Nanobody substitutions against a bacterial J domain-containing protein

The target was a bacterial J domain-containing protein with this sequence: MQLERCFEILEIKPGADIEEIKAAYRDAVAVWHPDRFASNPRLKKKAEKKLKEINAAYETLLAHQGGTRNKGSTEGETQSNVEAVAELGTRLVLQACHFIVQKMKRL

The starting nanobody, numbered sequentially along its chain like the target, was: QVQLVESGGGLVRTGGSLRLSCAASGSTDDILYWKWYRQAPGLQREWIATILEDGIPGYASSVEGRFTGSRENEETVYLYLNNLEPEDTAVYYCEVFDIDDLKYYWGQGTQVTVSS

Co-folded model of the target and the binder:
């Protein structure tokens, strides 16, 4: 997802800092959490769809903040930086696997 | 990282009441919402309620009218269990979602046993 689109979805300006991005995400989830619409199946479906878009936007902006920090090291230690990014990526994959297993238990 | 501890469970007679607590510790500034679940022996986890920053929009139909959630502060939530029935016997868990690392955290659970 393009960064400019993510800022539009969260209703914040490009260049917002992490605190503003988190605050916007909290606001968006407060408005659109599907559990608010439990008694209205039609609105619940709309809220689920909207929250997926909000989550994707937030995840993209959060990853961009991490990627920007990694790009700050531009000297000849490229191999070292690649290994650090790979280790972080491995941790994220393992956490995603744990998340999926726990989600399946909740079903 | 967030650590959760559920407490307040115990043995109670049918018709009785309990208050469960869930206390969060560690890096708690980015907790967005809380959930209560329960799991009876041999069954899958059952969602009970979701606690948002501005309140609790609803409950599972099995407990509606009998259970009430509340949020004491940024690090503690409660679940009030009223008019308990033997079918409410389960381990009760809380769960949080942390928006800094996009992870769910949960505790060890607290046992509720309702005798007939």
């Amino acid at each position: 997802m393009q960064l400019e689109r993510c800022f539009e979805i969260l209703e914040i300006k490009p260049g917002a800092d992490i605190e503003e991005i988190k605050a916007a995400y909290r606001d968006a989830v407060a408005v659109w959490h599907p559990d608010r619409f439990a008694s209205n199946p039609r609105l619940k479906k709309k809220a689920e769809k909207k929250l997926k878009e909000i989550n994707a936007a937030y995840e993209t902006l959060l990853a961009h903040q991490g990627g920007t920090r990694n790009k700050g090291s531009t000297e000849g230690e490229t191999q070292s930086n690649v290994e650090a990014v790979a280790e972080l990526g491995t941790r994220l994959v393992l956490q995603a696997c744990h998340f999926i297993v726990q989600k399946m238990k909740r079903l | 990282q967030v650590q959760l501890v559920e407490s307040g469970g115990g043995l109670v007679r049918t018709g009785g009441s309990l208050r469960l607590s869930c206390a969060a510790s560690g890096s708690t500034d980015d907790i967005l919402y809380w959930k209560w679940y329960r799991q009876a022996p041999g069954l899958q986890r059952e969602w009970i309620a979701t606690i948002l920053e501005d309140g609790i929009p609803g409950y599972a139909s099995s407990v509606e009218g009998r259970f009430t959630g509340s949020r004491e502060n940024e690090e503690t939530v409660y679940l009030y269990l009223n008019n308990l029935e033997p079918e409410d016997t389960a381990v009760y868990y809380c769960e949080v979602f942390d928006i800094d690392d996009l992870k769910y955290y949960w505790g060890q659970g607290t046992q509720v046993t309702v005798s007939s």

All structures and changes in binding described here were computed predictions, not measurements.

1. K35M/D54N/I99E was predicted to be very harmful. In the starting design, CDR1 residue K35 sat near the like-charged target R106, D54 in CDR2 formed a salt bridge with target R36, and I99 in CDR3 packed against target K22, Y25, R26 and Y58. The mutant could not be placed reliably on the target. Putting a carboxylate into the snug site of I99 was a plausible cause, but the substitutions could not be judged separately.

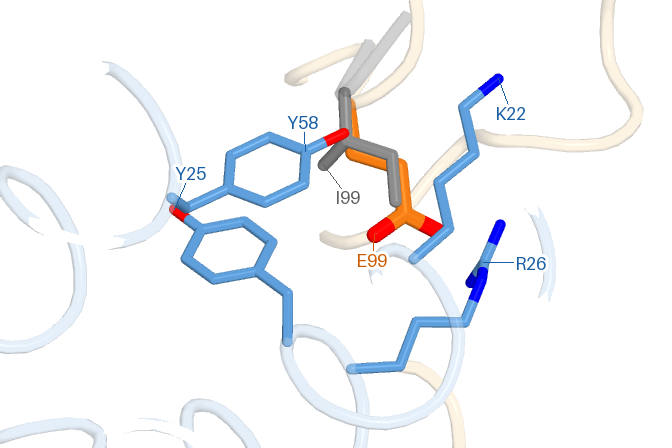
I99E laid onto the earlier pose beside target K22, Y25, R26 and Y58, with the old side chain gray, the new one orange and target residues blue. Here and below, any dashes link polar atoms that lie close in one sampled model; a bond that most other predictions lack is treated as absent in the text.

2. With L52F, predicted binding was stronger. The CDR2 leucine had rested against target H33 and R36, and phenylalanine kept these contacts while also reaching target D35. Its broad ring probably covered this patch better, although the binder shifted and its P57 left target D35 and R36. This mutant became the baseline.

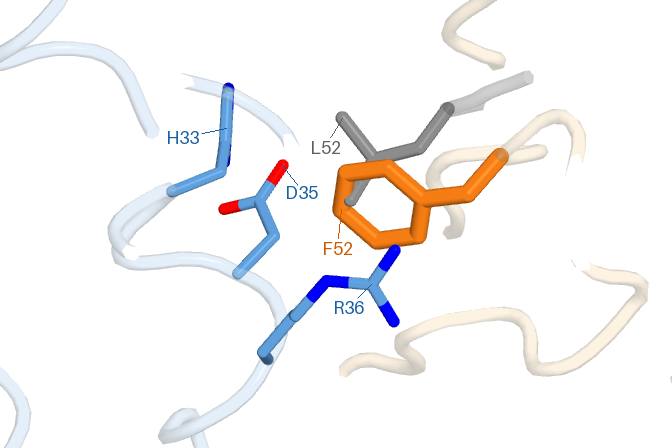
L52F with target H33, D35 and R36.

3. I99V/L102I lowered the predicted affinity. In CDR3, I102 retained the leucine's packing against target Y58, E59 and L62. V99 kept a backbone hydrogen bond to target Y58 but packed only against Y25, and binder I31 lost its backbone hydrogen bond to target R26. Valine, one carbon shorter than isoleucine, may have underfilled the site. The baseline was kept.

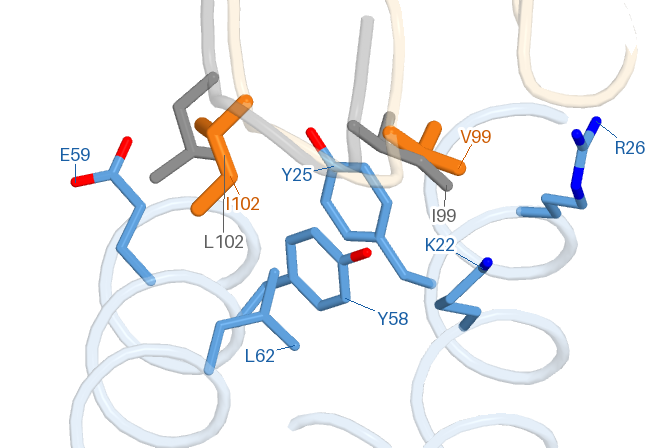
I99V/L102I with target K22, Y25, R26, Y58, E59 and L62.

4. E53D/D54S/I99Y left predicted binding about the same. Shortening E53 and neutralizing D54 cost CDR2 its salt bridges to target R26 and R36, and binder D29 and I31 lost their backbone hydrogen bonds to target R26. Y99, however, preserved the isoleucine's packing and added a hydrogen bond to that arginine. Gains and losses may have cancelled, and the mutant was not carried forward.

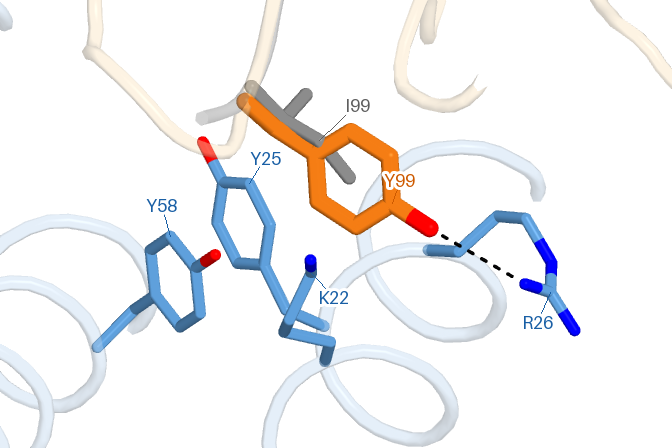
I99Y with target K22, Y25, R26 and Y58.

5. For Y33H/K35M, the predicted effect was strongly negative. In the baseline, CDR1 residue Y33 packed against target V29 and H33, and binder K35 now formed a salt bridge with target D35. The smaller histidine made only a hydrogen bond to target H33, and uncharged methionine found no stable partner. Either loss could have been responsible, and both substitutions were dropped.

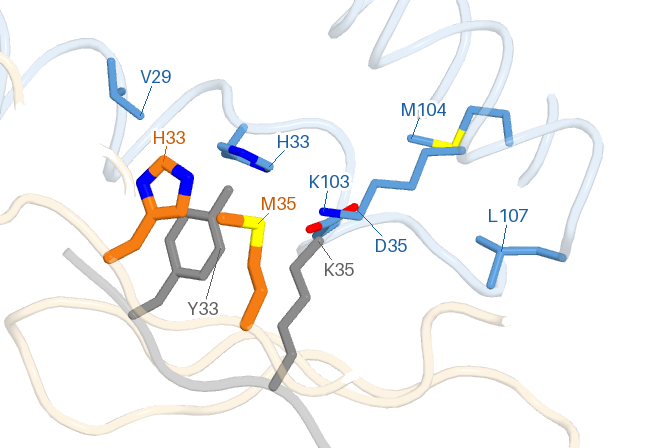
Y33H/K35M with target V29, H33, D35, K103, M104 and L107.

6. E95Y/Y104W gave weaker predicted binding. At the base of CDR3, E95 had formed a salt bridge with target K103, whereas tyrosine made no lasting contact. Binder Y104 had packed against target F99, and the bulkier tryptophan met target V85 instead. Binder D100 also stopped packing against target K22, so the rearrangement may have mattered as much as the lost charge. The baseline stood.

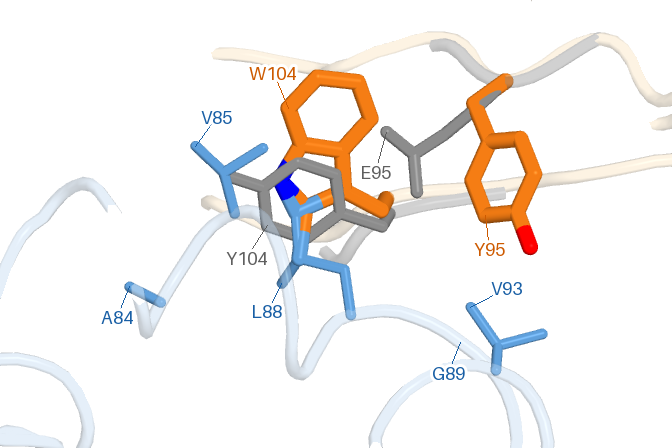
E95Y/Y104W near target A84, V85, L88, G89 and V93, with the old binder laid onto the new pose.

7. F97W was predicted to be harmless, though no help. The CDR3 phenylalanine had only grazed target Y25, while tryptophan, whose ring carries an NH donor, formed a hydrogen bond with it. The loss of binder D100's packing against target K22 may have offset this gain. The baseline kept F97.

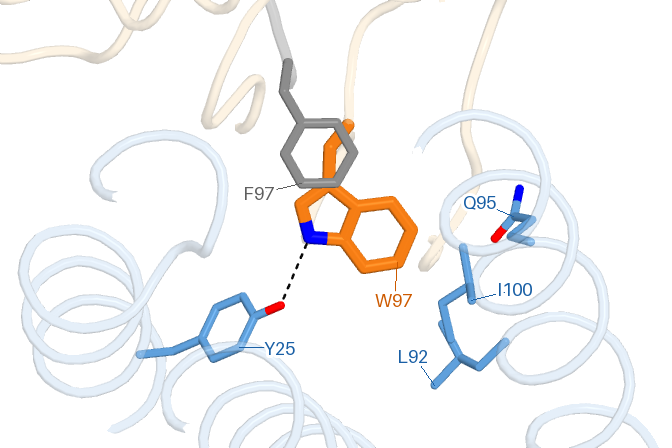
F97W with target Y25, L92, Q95 and I100.

8. Predicted affinity hardly moved with K35R/Y59M. Arginine preserved the lysine's salt bridge to target D35, suggesting that either positive side chain could serve. At the edge of CDR2, Y59 had brushed target A38, and methionine made similarly faint contact with target D35 and A38. Neither substitution was retained.

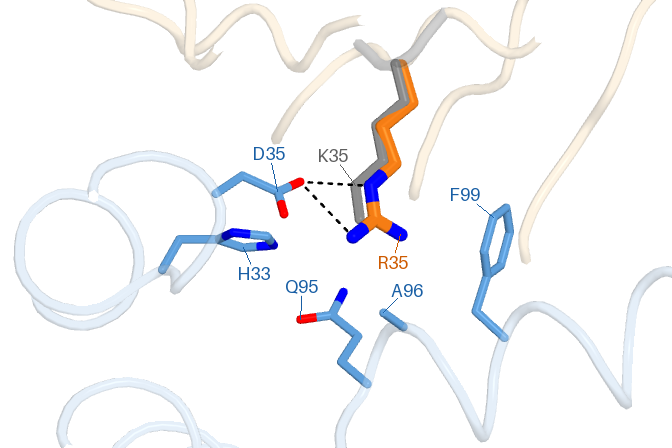
K35R near target H33, D35, Q95, A96 and F99, with the old binder laid onto the new pose.

9. L102P made predicted binding much weaker. Leucine had packed against target Y58, E59 and L62, but proline held no consistent contact. Binder Y37 gained packing against target R106, while D30 and D100 lost contacts with target K22 and I31 lost its hydrogen bond to target R26. Proline restricts the backbone, and with these neighbors it may have bent CDR3 away from a good fit. The baseline was unchanged.

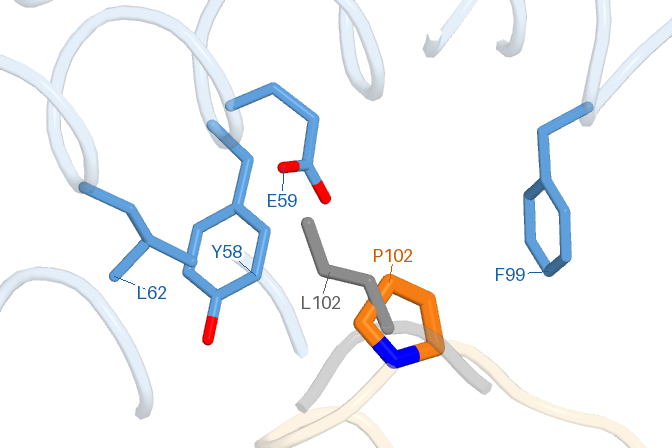
L102P with target Y58, E59, L62 and F99.

10. D30W had a large negative predicted effect. The CDR1 aspartate had formed a salt bridge with target K22, and tryptophan merely packed against target K22 and A23. Target R26 also lost its hydrogen bonds to the backbone of binder D29 and I31, along with packing from I99. A small acid seemed to suit this positively charged helix far better than a bulky neutral ring, and D30 stayed.

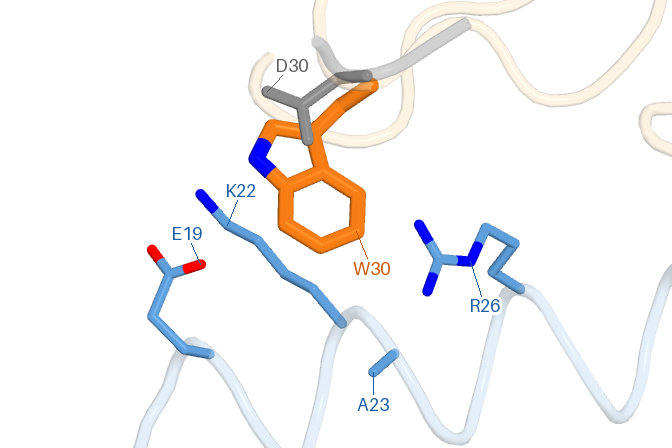
D30W with target E19, K22, A23 and R26.

11. F97W/D101P/L102P was predicted to be helpful. W97 again formed a hydrogen bond with target Y25, and position 101 had no stable target contact as either aspartate or proline. P102 now packed against target L62 and L92, in place of the leucine's contacts with Y58, E59 and L62. Since F97W alone had been predicted to be neutral and L102P alone very harmful, the adjacent prolines may have set a loop shape that P102 could not reach by itself. D101P was not tested alone. All three substitutions entered the baseline.

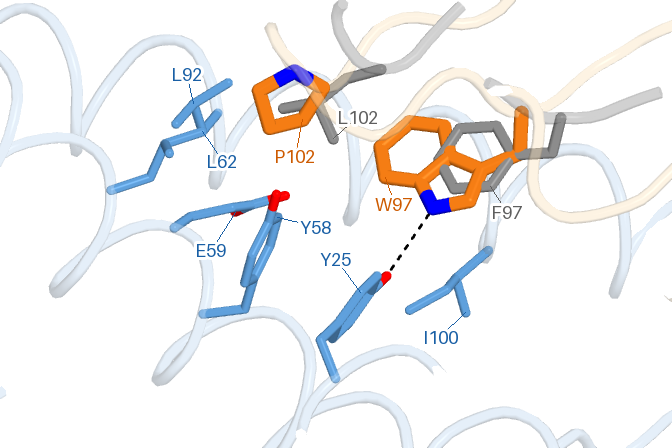
L102P and F97W with target Y25, Y58, E59, L62, L92 and I100.

12. With I31P/G58W/Y59F, predicted affinity was lower. P31 in CDR1 and F59 in CDR2 touched target R26 and A38, respectively, as lightly as their predecessors had. Binder G58 had only skimmed target D35, whereas tryptophan packed against target R36, and binder D54 lost its salt bridge to that arginine. The large ring may have displaced the acid, though the prolines's backbone restriction could also have contributed. The mutant was set aside.

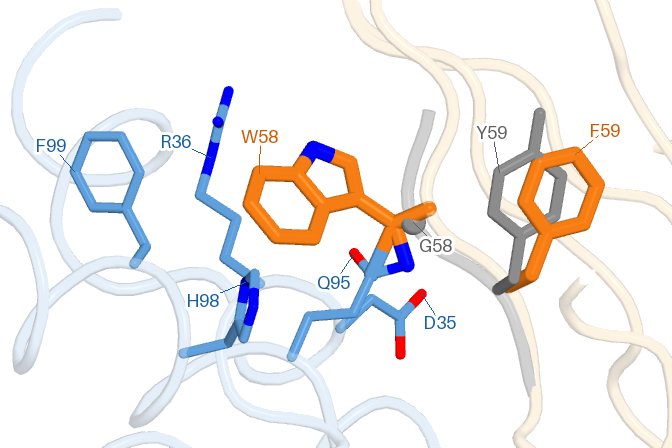
G58W and Y59F near target D35, R36, Q95, H98 and F99, with the old binder laid onto the new pose.

13. D29E/E95V raised the predicted affinity. E29 in CDR1 made the same backbone hydrogen bond to target R26 as aspartate had. Binder E95 no longer had a stable partner in this baseline, and valine had none either. The pose shifted and binder D30 lost a salt bridge to target R26, so the contacts did not explain the gain. This mutant became the baseline.

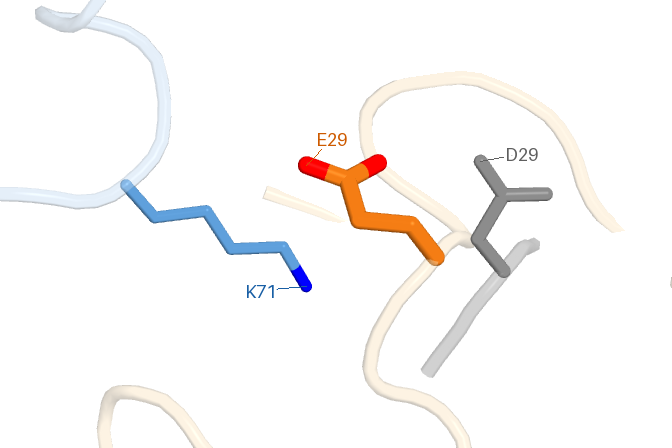
D29E with target K71.

14. The reversion W97F had essentially no predicted effect. Phenylalanine exchanged the hydrogen bond to target Y25 for packing against it, and binder P102 lost contact with target E59. Either aromatic residue seemed adequate, which pointed to the proline pair as the likelier source of the gain in mutant 11. W97 remained in the baseline.

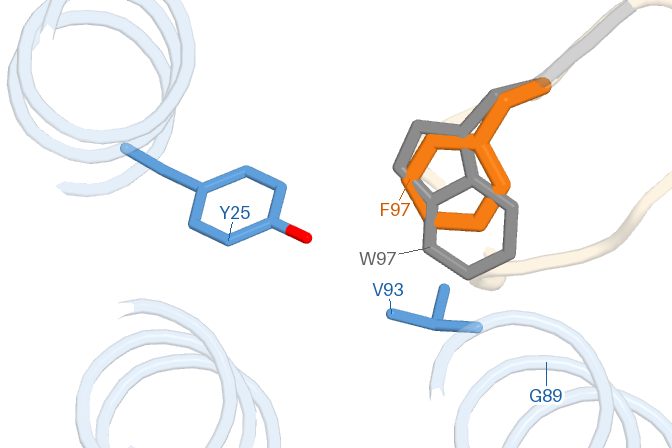
W97F near target Y25, G89 and V93, with the old binder laid onto the new pose.

15. F52L/D98S/P102V was predicted to be harmful. Leucine at 52 lost the ring's contact with target D35, although binder P57 regained one. In CDR3, P102 had packed against target Y58, E59 and L62, and valine missed L62, while neither residue at 98 held a stable contact. Binder Y33 also lost a hydrogen bond to target H33, and framework W47 left target A38. The result agreed with the earlier preference for F52 without isolating it, and the baseline was kept.

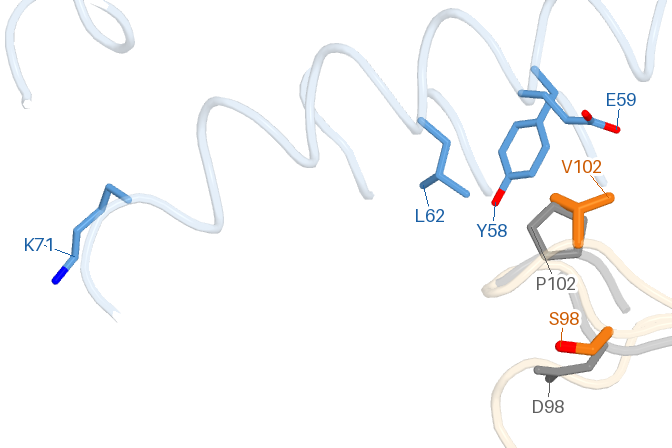
P102V and D98S with target Y58, E59, L62 and K71.

16. Y59V made no appreciable difference to predicted binding. The CDR2 tyrosine had only grazed target A38, and valine lay just as loosely against target D35 and A38. As with the earlier methionine, this peripheral position seemed to have little need of a ring. The baseline retained Y59.

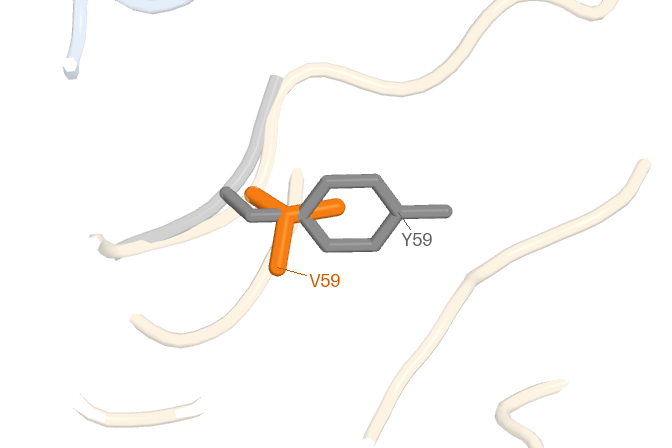
Y59V, with the old binder laid onto the new pose and no target residue close enough to be drawn.

17. L32N was predicted to be harmless, with no gain. The CDR1 leucine had packed against target Y25, R26 and V29, which the polar asparagine touched only lightly. Binder E53 gained packing against target R26 and may have compensated. The baseline kept L32.

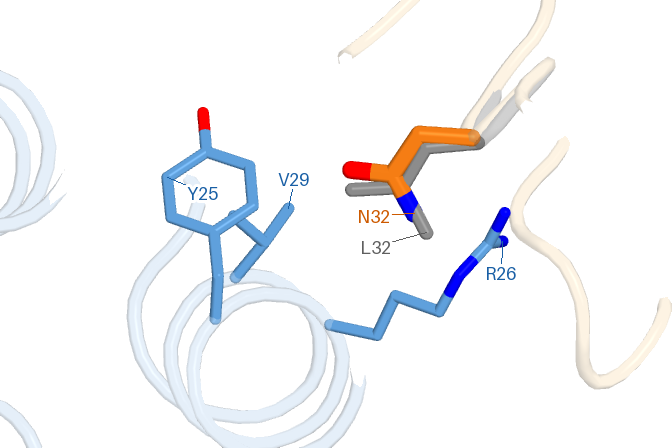
L32N with target Y25, R26 and V29, with the old binder laid onto the new pose.

The best design overall was mutant 13, carrying D29E/L52F/E95V/F97W/D101P/L102P. It had a confidently modelled interface and much stronger predicted binding than the starting nanobody.

Its sequence was: QVQLVESGGGLVRTGGSLRLSCAASGSTEDILYWKWYRQAPGLQREWIATIFEDGIPGYASSVEGRFTGSRENEETVYLYLNNLEPEDTAVYYCVVWDIDPPKYYWGQGTQVTVSS

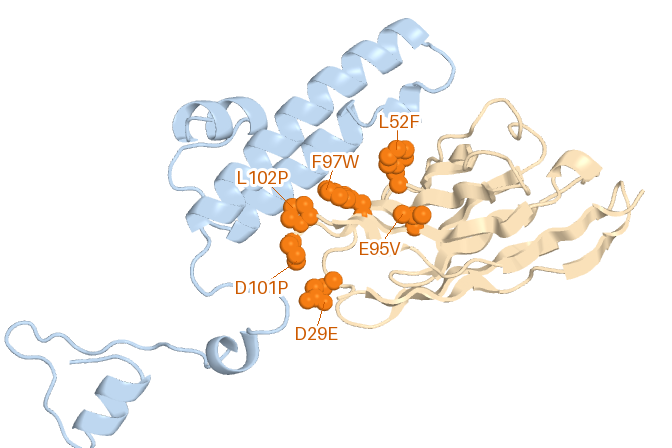
The whole final complex, with the target pale blue, the binder pale orange and the side chains that differ from the start shown as orange spheres.

Overall, the predictions favored a binder that combined packing on the target's helices with complementary charges. Binder acids D30 and D100 paired with target K22, D100 also with R69, E53 with R26 and D54 with R36, although the CDR2 acids could be given up alongside I99Y. A lysine or arginine at binder position 35 suited target D35, which also formed hydrogen bonds with binder W47 and T50.

For packing, the predictions favored phenylalanine at binder position 52 against target H33, D35 and R36, tyrosine at 33 against target V29 and H33, and either phenylalanine or tryptophan at 97 beside target Y25. Position 99 appeared to need a substantial, uncharged side chain between target K22, Y25, R26 and Y58. Position 102 covered target Y58, E59 and L62 with leucine, or with proline when P101 preceded it. Binder positions 32 and 59 tolerated the replacements tried.

The clearest substitutions to avoid were D30W and L102P on its own. The predictions also disfavored mutants containing glutamate or valine at 99, methionine at 35, histidine at 33, tryptophan at 58 or the pair E95Y/Y104W, though each of these was seen only in combination.